Variants of a nanobody designed against ribonuclease VapC

The target was ribonuclease VapC from Acidimicrobiia: MIVDASVGVEIVRKTPLGQRAIQLLDDDLHAPDIFLAEVFHVLKRMTVLKQITSRDAKISAALVGQMPLTFLTVSNYQSQLWDEATKVSSYDAHYVVLAKSLGQPIITLDEKLMRRKDLGVEFVVVR

The starting binder was this nanobody, numbered sequentially along its chain: QVQLAESGGGLVQAGGSLRLSCAASGRTSRSFLLGWFRQAPGKERDFVAGIFGDGSDTYYADSVKGRFTITRDNYKNTLYLQMDSLKPEDTAVYYCKGAFFDLDSGRFKFVWGQGTLVTVSS

Predicted structure:
Amino acid sequence: MIVDASVGVEIVRKTPLGQRAIQLLDDDLHAPDIFLAEVFHVLKRMTVLKQITSRDAKISAALVGQMPLTFLTVSNYQSQLWDEATKVSSYDAHYVVLAKSLGQPIITLDEKLMRRKDLGVEFVVVR
Amino acid sequence: QVQLAESGGGLVQAGGSLRLSCAASGRTSRSFLLGWFRQAPGKERDFVAGIFGDGSDTYYADSVKGRFTITRDNYKNTLYLQMDSLKPEDTAVYYCKGAFFDLDSGRFKFVWGQGTLVTVSS
């Protein structure tokens, strides 16, 4: 299962959606290298907007290390990354390439990405 | 590497209680998500309860909140599920699940126990 950064944020922030997402984690967990940068970007933005304190953000960031999540590089898939980046954002292309290479679904809260049935990737819907 | 063994299943009357145990054996690694799942006949395996990472956070399916309690004994390396106020709908095979770092693959892997049957009669 490929874990999107949107799901990762909800999990480490312990939101109701994050708790629903945890219940759906029923297979080995993977993410591309950029996952950590994306999660940290969101947490940083939340501190700038004063939605959380810097201390709360640090605690949430440390919880990423408490997930049984394997990071896998897509650095050898430059051609495939470019092909997917013609269809989706370059960030989302990392998730799509990894999902295809492993034959695994993506768990995400990104509604725009979930609607892309043309990508040949299955999505796990968080409710 | 790591094996999980469930015990404590059986036949119980509705309103009764059972305590399930899950013992981890073999060379233990970091455990992030230990939890209980169940599979009723003809259904997919459903989440029941979980403990996040370091054991400080617990999570429950809505159908079991207030009736089931997950705990962990780190000294015995054992996970427990206390099941109270049991209903016929709780009848299922109960599985424990853990995660460990597999040195051979360099990946975190989920591991499942063999399952223990819980039957709740009316």

All structures and changes in binding reported here were computed, not measured.

The first variant changed the binder from F to W at position 32, L to I at 33, F to L at 108 and F to Y at 110. In CDR1, F32 had packed on target residues 66–68 and L33 had no steady contact; in CDR3, F108 had met target P68 and T70, and F110 target residues 26–29. Predicted binding deteriorated, so the starting design remained the incumbent, or best so far. No reliable pose emerged, and no single edit could be blamed.

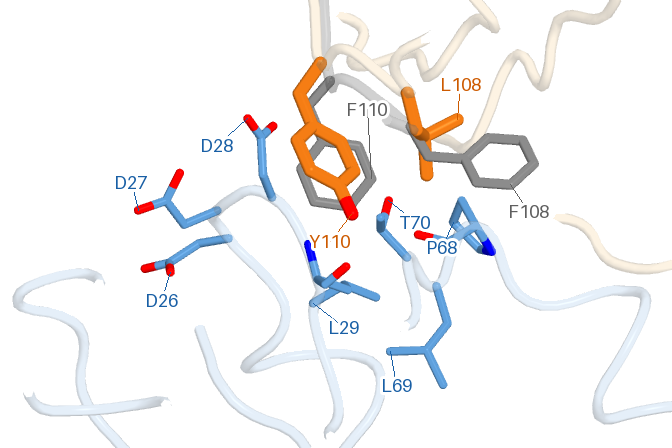
Edits F to Y at 110 and F to L at 108 on the earlier pose, near target D28 and P68, with old side chains gray, new ones orange and target residues blue. The close-ups each come from a single predicted structure, whose polar contacts are dashed; the discussion ignores those that don't recur across predictions.

F to V at position 32 removed the ring lying against target Q66, M67 and P68. Predicted affinity worsened, and the edit was dropped. The pose was uncertain; valine may have covered this patch too poorly in that arrangement.

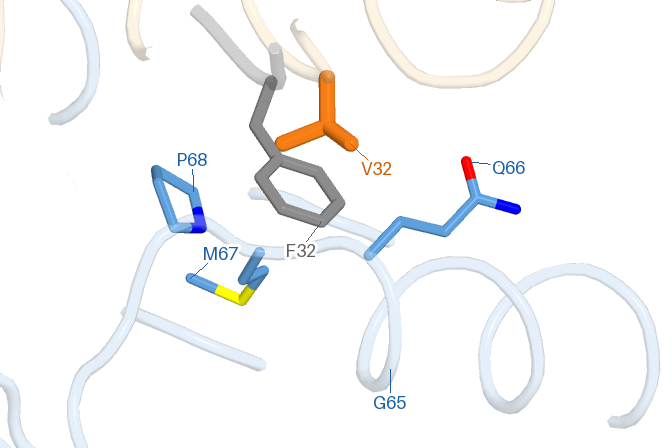
F to V at 32, with target Q66, M67 and P68.

The next variant combined R to G at position 30, D to S at 57, F to Y at 108 and F to L at 110. Besides altering both CDR3 rings, it removed R30's hydrogen bond to the target G65 backbone and CDR2 residue D57's salt bridge to target K14. The set seemed unfavorable to modelled binding and was discarded. Without a dependable pose, the lost polar contacts were only one possible cause.

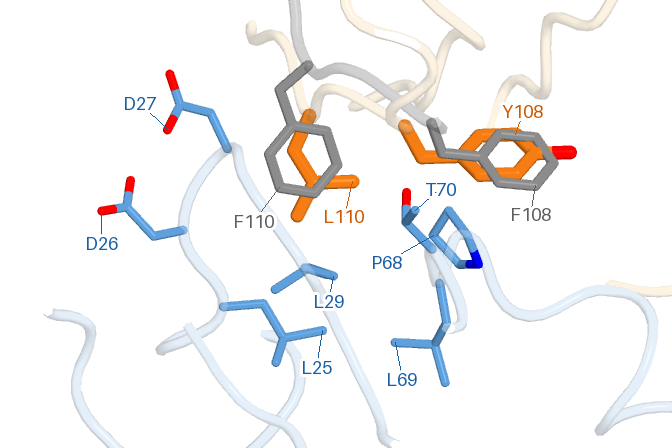
F to L at 110 and F to Y at 108, with target D27, L29 and P68.

L to I at position 33 altered a residue lacking steady target contact. Benchmarked against the incumbent, it ranked lower for predicted binding and was rejected. The pose was unresolved, and the contacts offered no explanation.

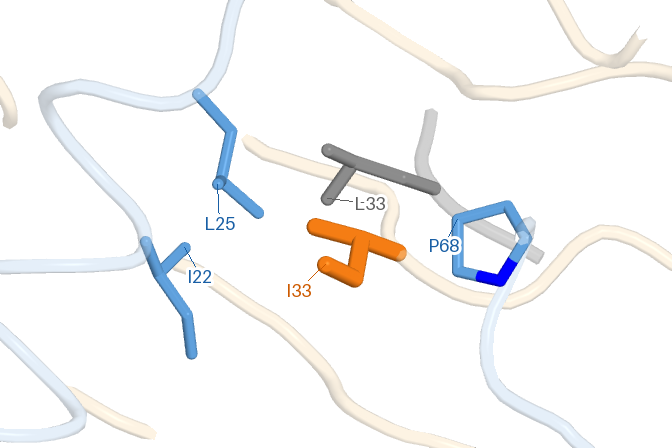
L to I at 33, with target I22, L25 and P68.

F to I at position 110 replaced the ring packed on target residues 26–29. Predicted affinity came out even, and the incumbent stood. I110 still touched target D26, D27 and L29, while its backbone hydrogen bond moved from D28 to D27, suggesting that a ring was unnecessary here.

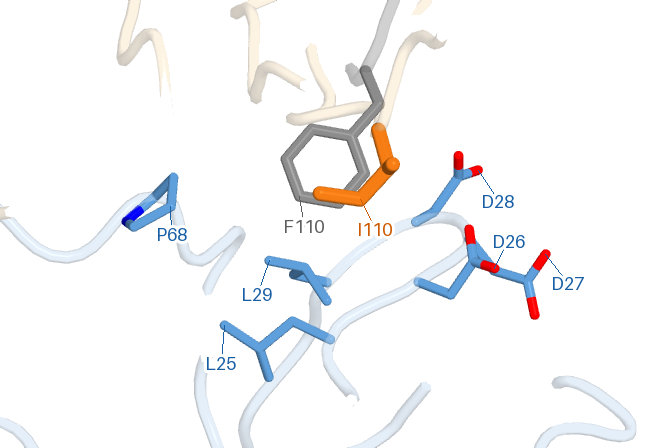
F to I at 110, with target D26, D27, D28 and L29.

F to T at position 108 altered a residue that packed on target P68 and bonded through its backbone to T70. Computation suggested unchanged binding, and the edit was not kept. T108 held P68 but lost the bond, and the pose shifted to bring framework F37 and R45 against target Q23. Gains and losses apparently balanced.

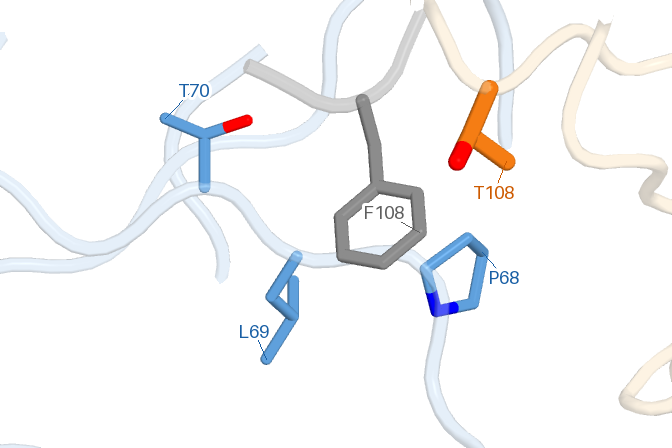
F to T at 108, with target P68, L69 and T70.

R to N at position 107 was paired with F to L at 108. In CDR3, R107 had packed on target T70 and L72, next to F108's contact with P68. Predicted binding deteriorated sharply, and both edits were dropped. No credible pose remained to distinguish their effects.

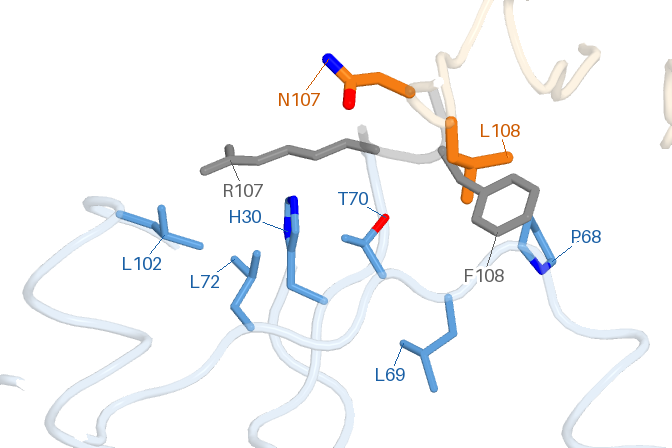
R to N at 107 and F to L at 108 on the earlier pose, near target P68, T70 and L72.

F to H at position 108 put a smaller, polar ring where phenylalanine had met target P68. Predicted affinity improved greatly, and this variant became the incumbent. H108 kept P68, and in a shifted pose binder L33 reached target I22 while F37 and R45 engaged target Q23. Threonine had brought similar framework contacts without benefit, so a ring able to both pack and hydrogen-bond may have mattered.

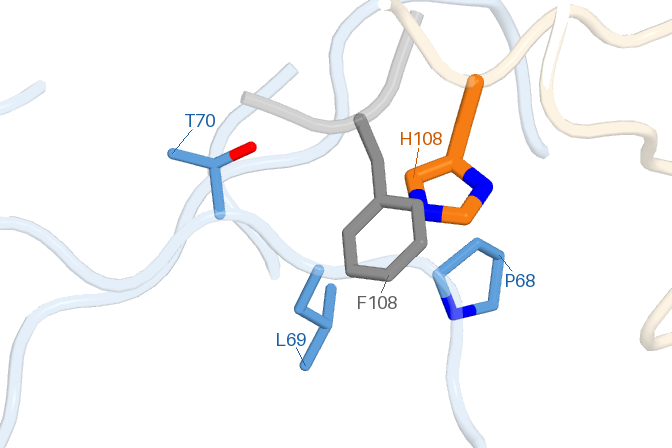
F to H at 108, with target P68, L69 and T70.

F to T at position 32 came with D to T at 54. F32 had covered target residues 66–68, whereas D54 in CDR2 had no steady contact. The pair seemed favorable to predicted binding and was carried forward. T32 only grazed target Q66 and P68, T54 grazed Q66, and binder A99 regained packing on P68. Less bulk may have suited the shifted pose, though the edits were not separated.

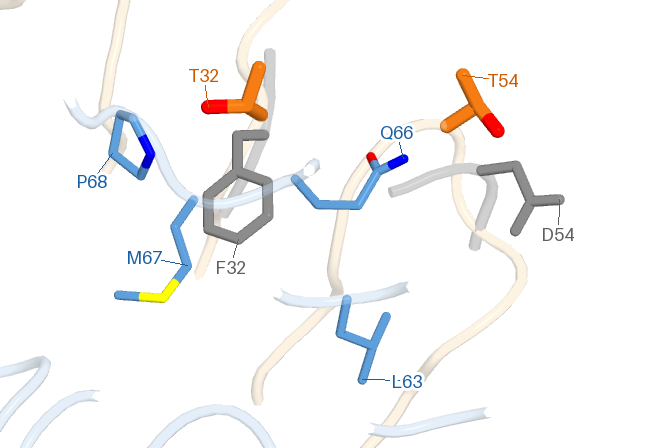
F to T at 32 and D to T at 54, with target Q66 and P68.

K to R at position 97 lengthened a CDR3 side chain that hydrogen-bonded to the target backbone at I22, Q23 and L25. The variant ranked higher for predicted binding and became the incumbent. R97 kept only the I22 bond, but binder T32 and L33 packed on target P68, and binder K109 switched its salt bridge from target D27 to D28. Any benefit was probably indirect.

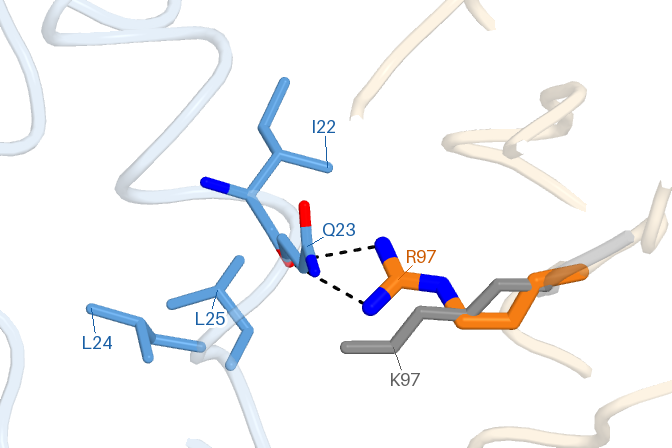
K to R at 97, with target I22, Q23 and L25.

The next edits were F to L at position 52, R to F at 97, R to T at 107 and H to Y at 108. F52 in CDR2 had packed on target I11, K14, L63 and Q66; R97 had bonded to I22, R107 touched D28, and H108 met D28 and P68. Predicted affinity came out far behind, and the incumbent stood. The pose was unreliable. Phenylalanine could not supply R97's hydrogen bond, but any of the edits might have contributed.

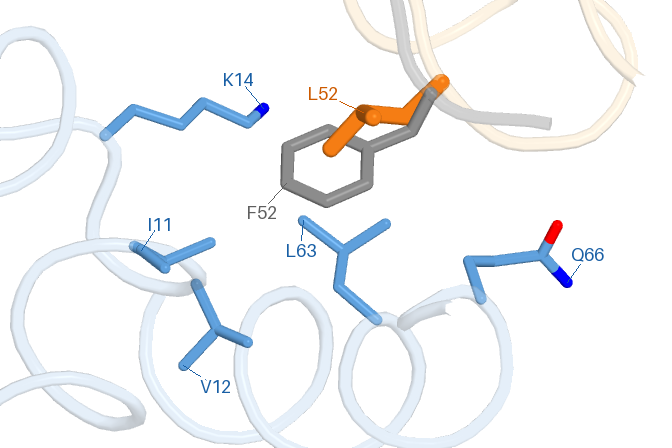
F to L at 52 on the earlier pose, near target I11, K14 and L63.

F to N at position 110 put an amide where the ring now packed on target L25, D26 and L29. Computation suggested much poorer binding, and the edit was rejected. No pose was well defined; a polar group probably suited the two leucines badly.

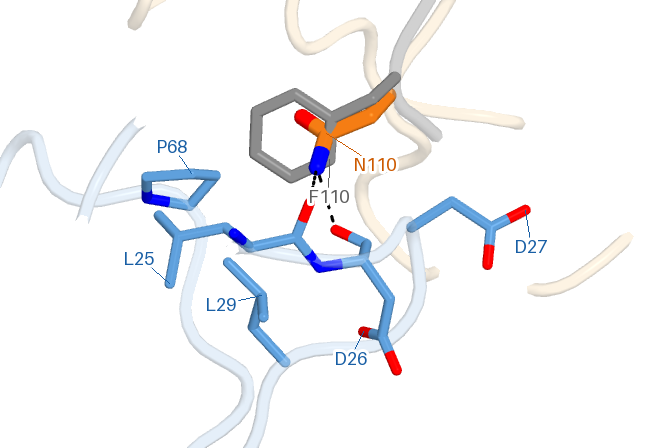
F to N at 110, with target L25, D26 and L29.

L to N at position 33 joined G to S at 53, G to P at 106 and F to L at 110. L33 had packed on target P68 and F110 on L25, D26 and L29, while the glycines brushed target Q66 and T70, respectively. Predicted binding deteriorated greatly, and the set was discarded. With no trustworthy pose, lost nonpolar packing and restricted loop backbones were both plausible causes.

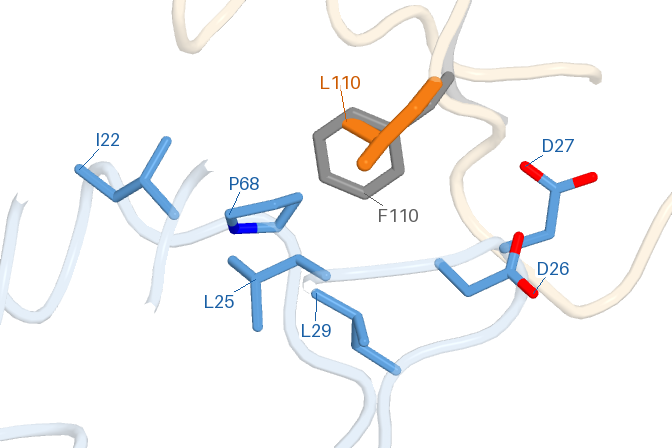
F to L at 110 on the earlier pose, near target L25, D26 and L29.

R to F at position 107 replaced the arginine resting on target D28. Predicted affinity worsened markedly, and the edit was dropped. F107 touched target D28, H30 and T70, while binder T32 lost P68. Broader contact did not help, perhaps because a bulky hydrophobic ring suited this polar patch poorly.

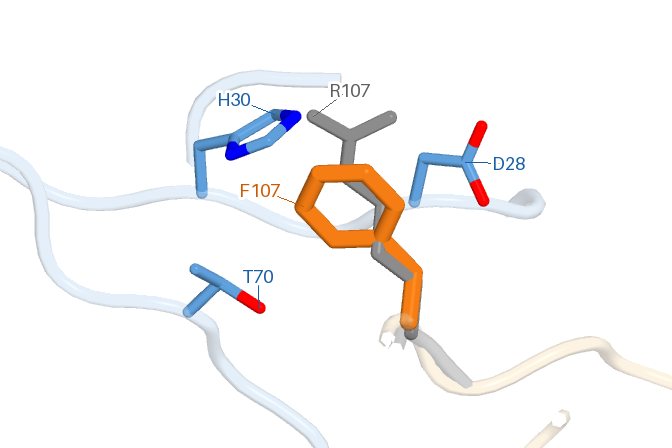
R to F at 107, with target D28, H30 and T70.

Another variant combined F to L at position 52, R to K at 97, R to G at 107 and F to A at 110. The old residues had met, respectively, the target's I11 and L63 patch, I22 backbone, D28, and L25–L29 stretch. The combination seemed favorable to modelled binding and became the incumbent. L52 kept I11 and L63, K97 bonded again to the target backbone at I22, Q23 and L25, and G107 only skimmed T70. A110 preserved the ring's contacts, and binder L33 and F37 gained packing on target I22. Smaller side chains may have allowed a closer fit, but no edit could be credited alone.

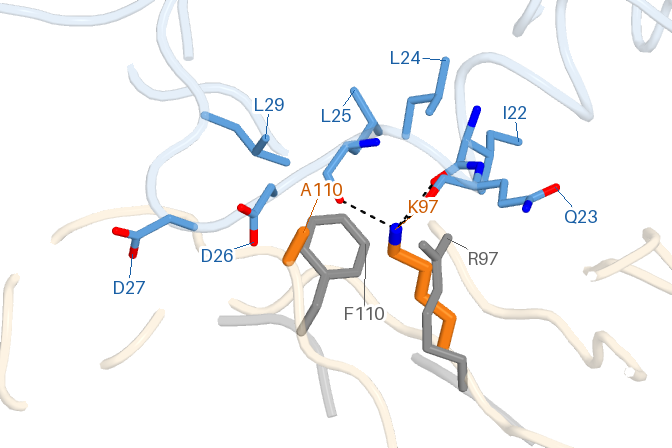
F to A at 110 and R to K at 97, with target I22, Q23, L25 and L29.

T to I at position 32 accompanied A to E at 110. T32 had hydrogen-bonded to the target Q66 backbone, and A110 had packed on target L25, D26 and L29. The variant ranked far lower for predicted binding and was rejected. Its pose was uncertain. Isoleucine lacked the hydroxyl, and glutamate put negative charge near target D26 and D27; either could have been costly.

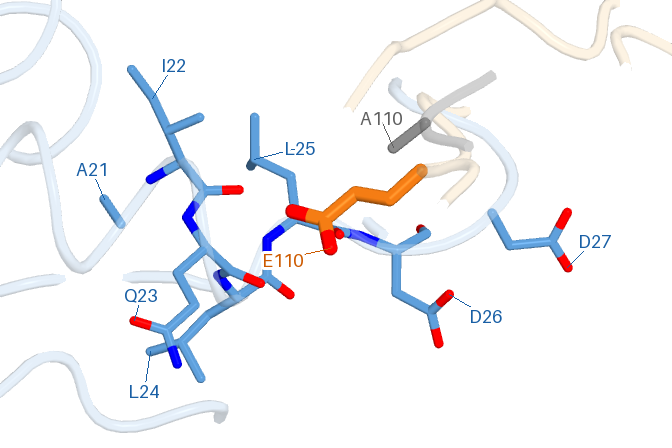
A to E at 110 on the earlier pose, near target L25, D26 and D27.

T to D at position 54 restored the original residue at a site whose backbone bonded to target Q66. Predicted affinity came out even, and the incumbent stood. The bond persisted, as expected of a backbone contact, and binder E44 gained a salt bridge to target R20. This tolerance hinted that position 32 had driven the earlier paired gain.

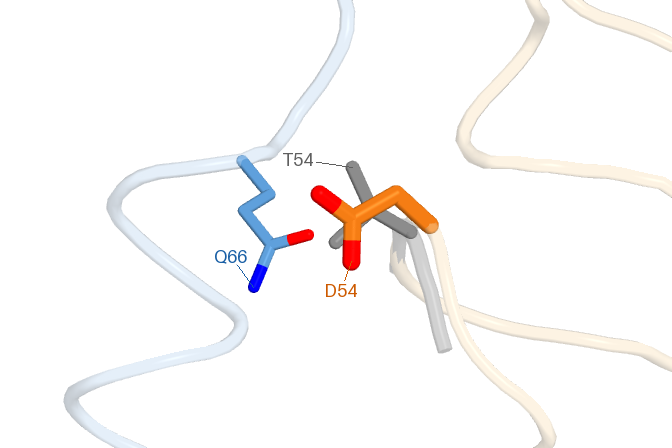
T to D at 54, with target Q66.

The best design carried T32, L52, T54, G107, H108 and A110. It had a confidently modelled interface and ranked far above the start for predicted binding: QVQLAESGGGLVQAGGSLRLSCAASGRTSRSTLLGWFRQAPGKERDFVAGILGTGSDTYYADSVKGRFTITRDNYKNTLYLQMDSLKPEDTAVYYCKGAFFDLDSGGHKAVWGQGTLVTVSS

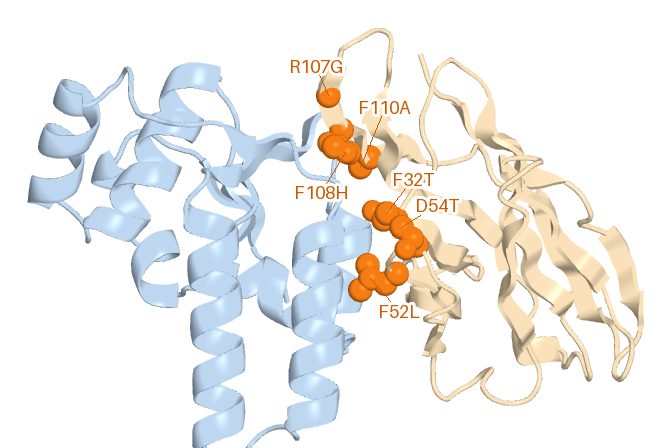
The final complex, with the target pale blue, the binder pale orange and side chains differing from the start as orange spheres.

Against this target, the predictions favored histidine at binder position 108, the clearest single gain, which in the best design packed on target P68 and L69 and hydrogen-bonded to L69 and T70. They favored a nonpolar residue at 110 against target L25 and L29, where alanine sufficed, and small, polar T32 beside target Q66. Lysine or arginine at 97 reached the target backbone around I22, while binder D57 paired with target K14, and K109 with target D27 and D28. Hydrophobic L33 and F37 covered target I22, and L52 covered I11 and L63. Position 54 accepted threonine or aspartate. The predictions disfavored asparagine at 110, phenylalanine at 107 and, in the starting design, valine at 32 and isoleucine at 33. Glutamate at 110 was also suspect, although it was never tested alone.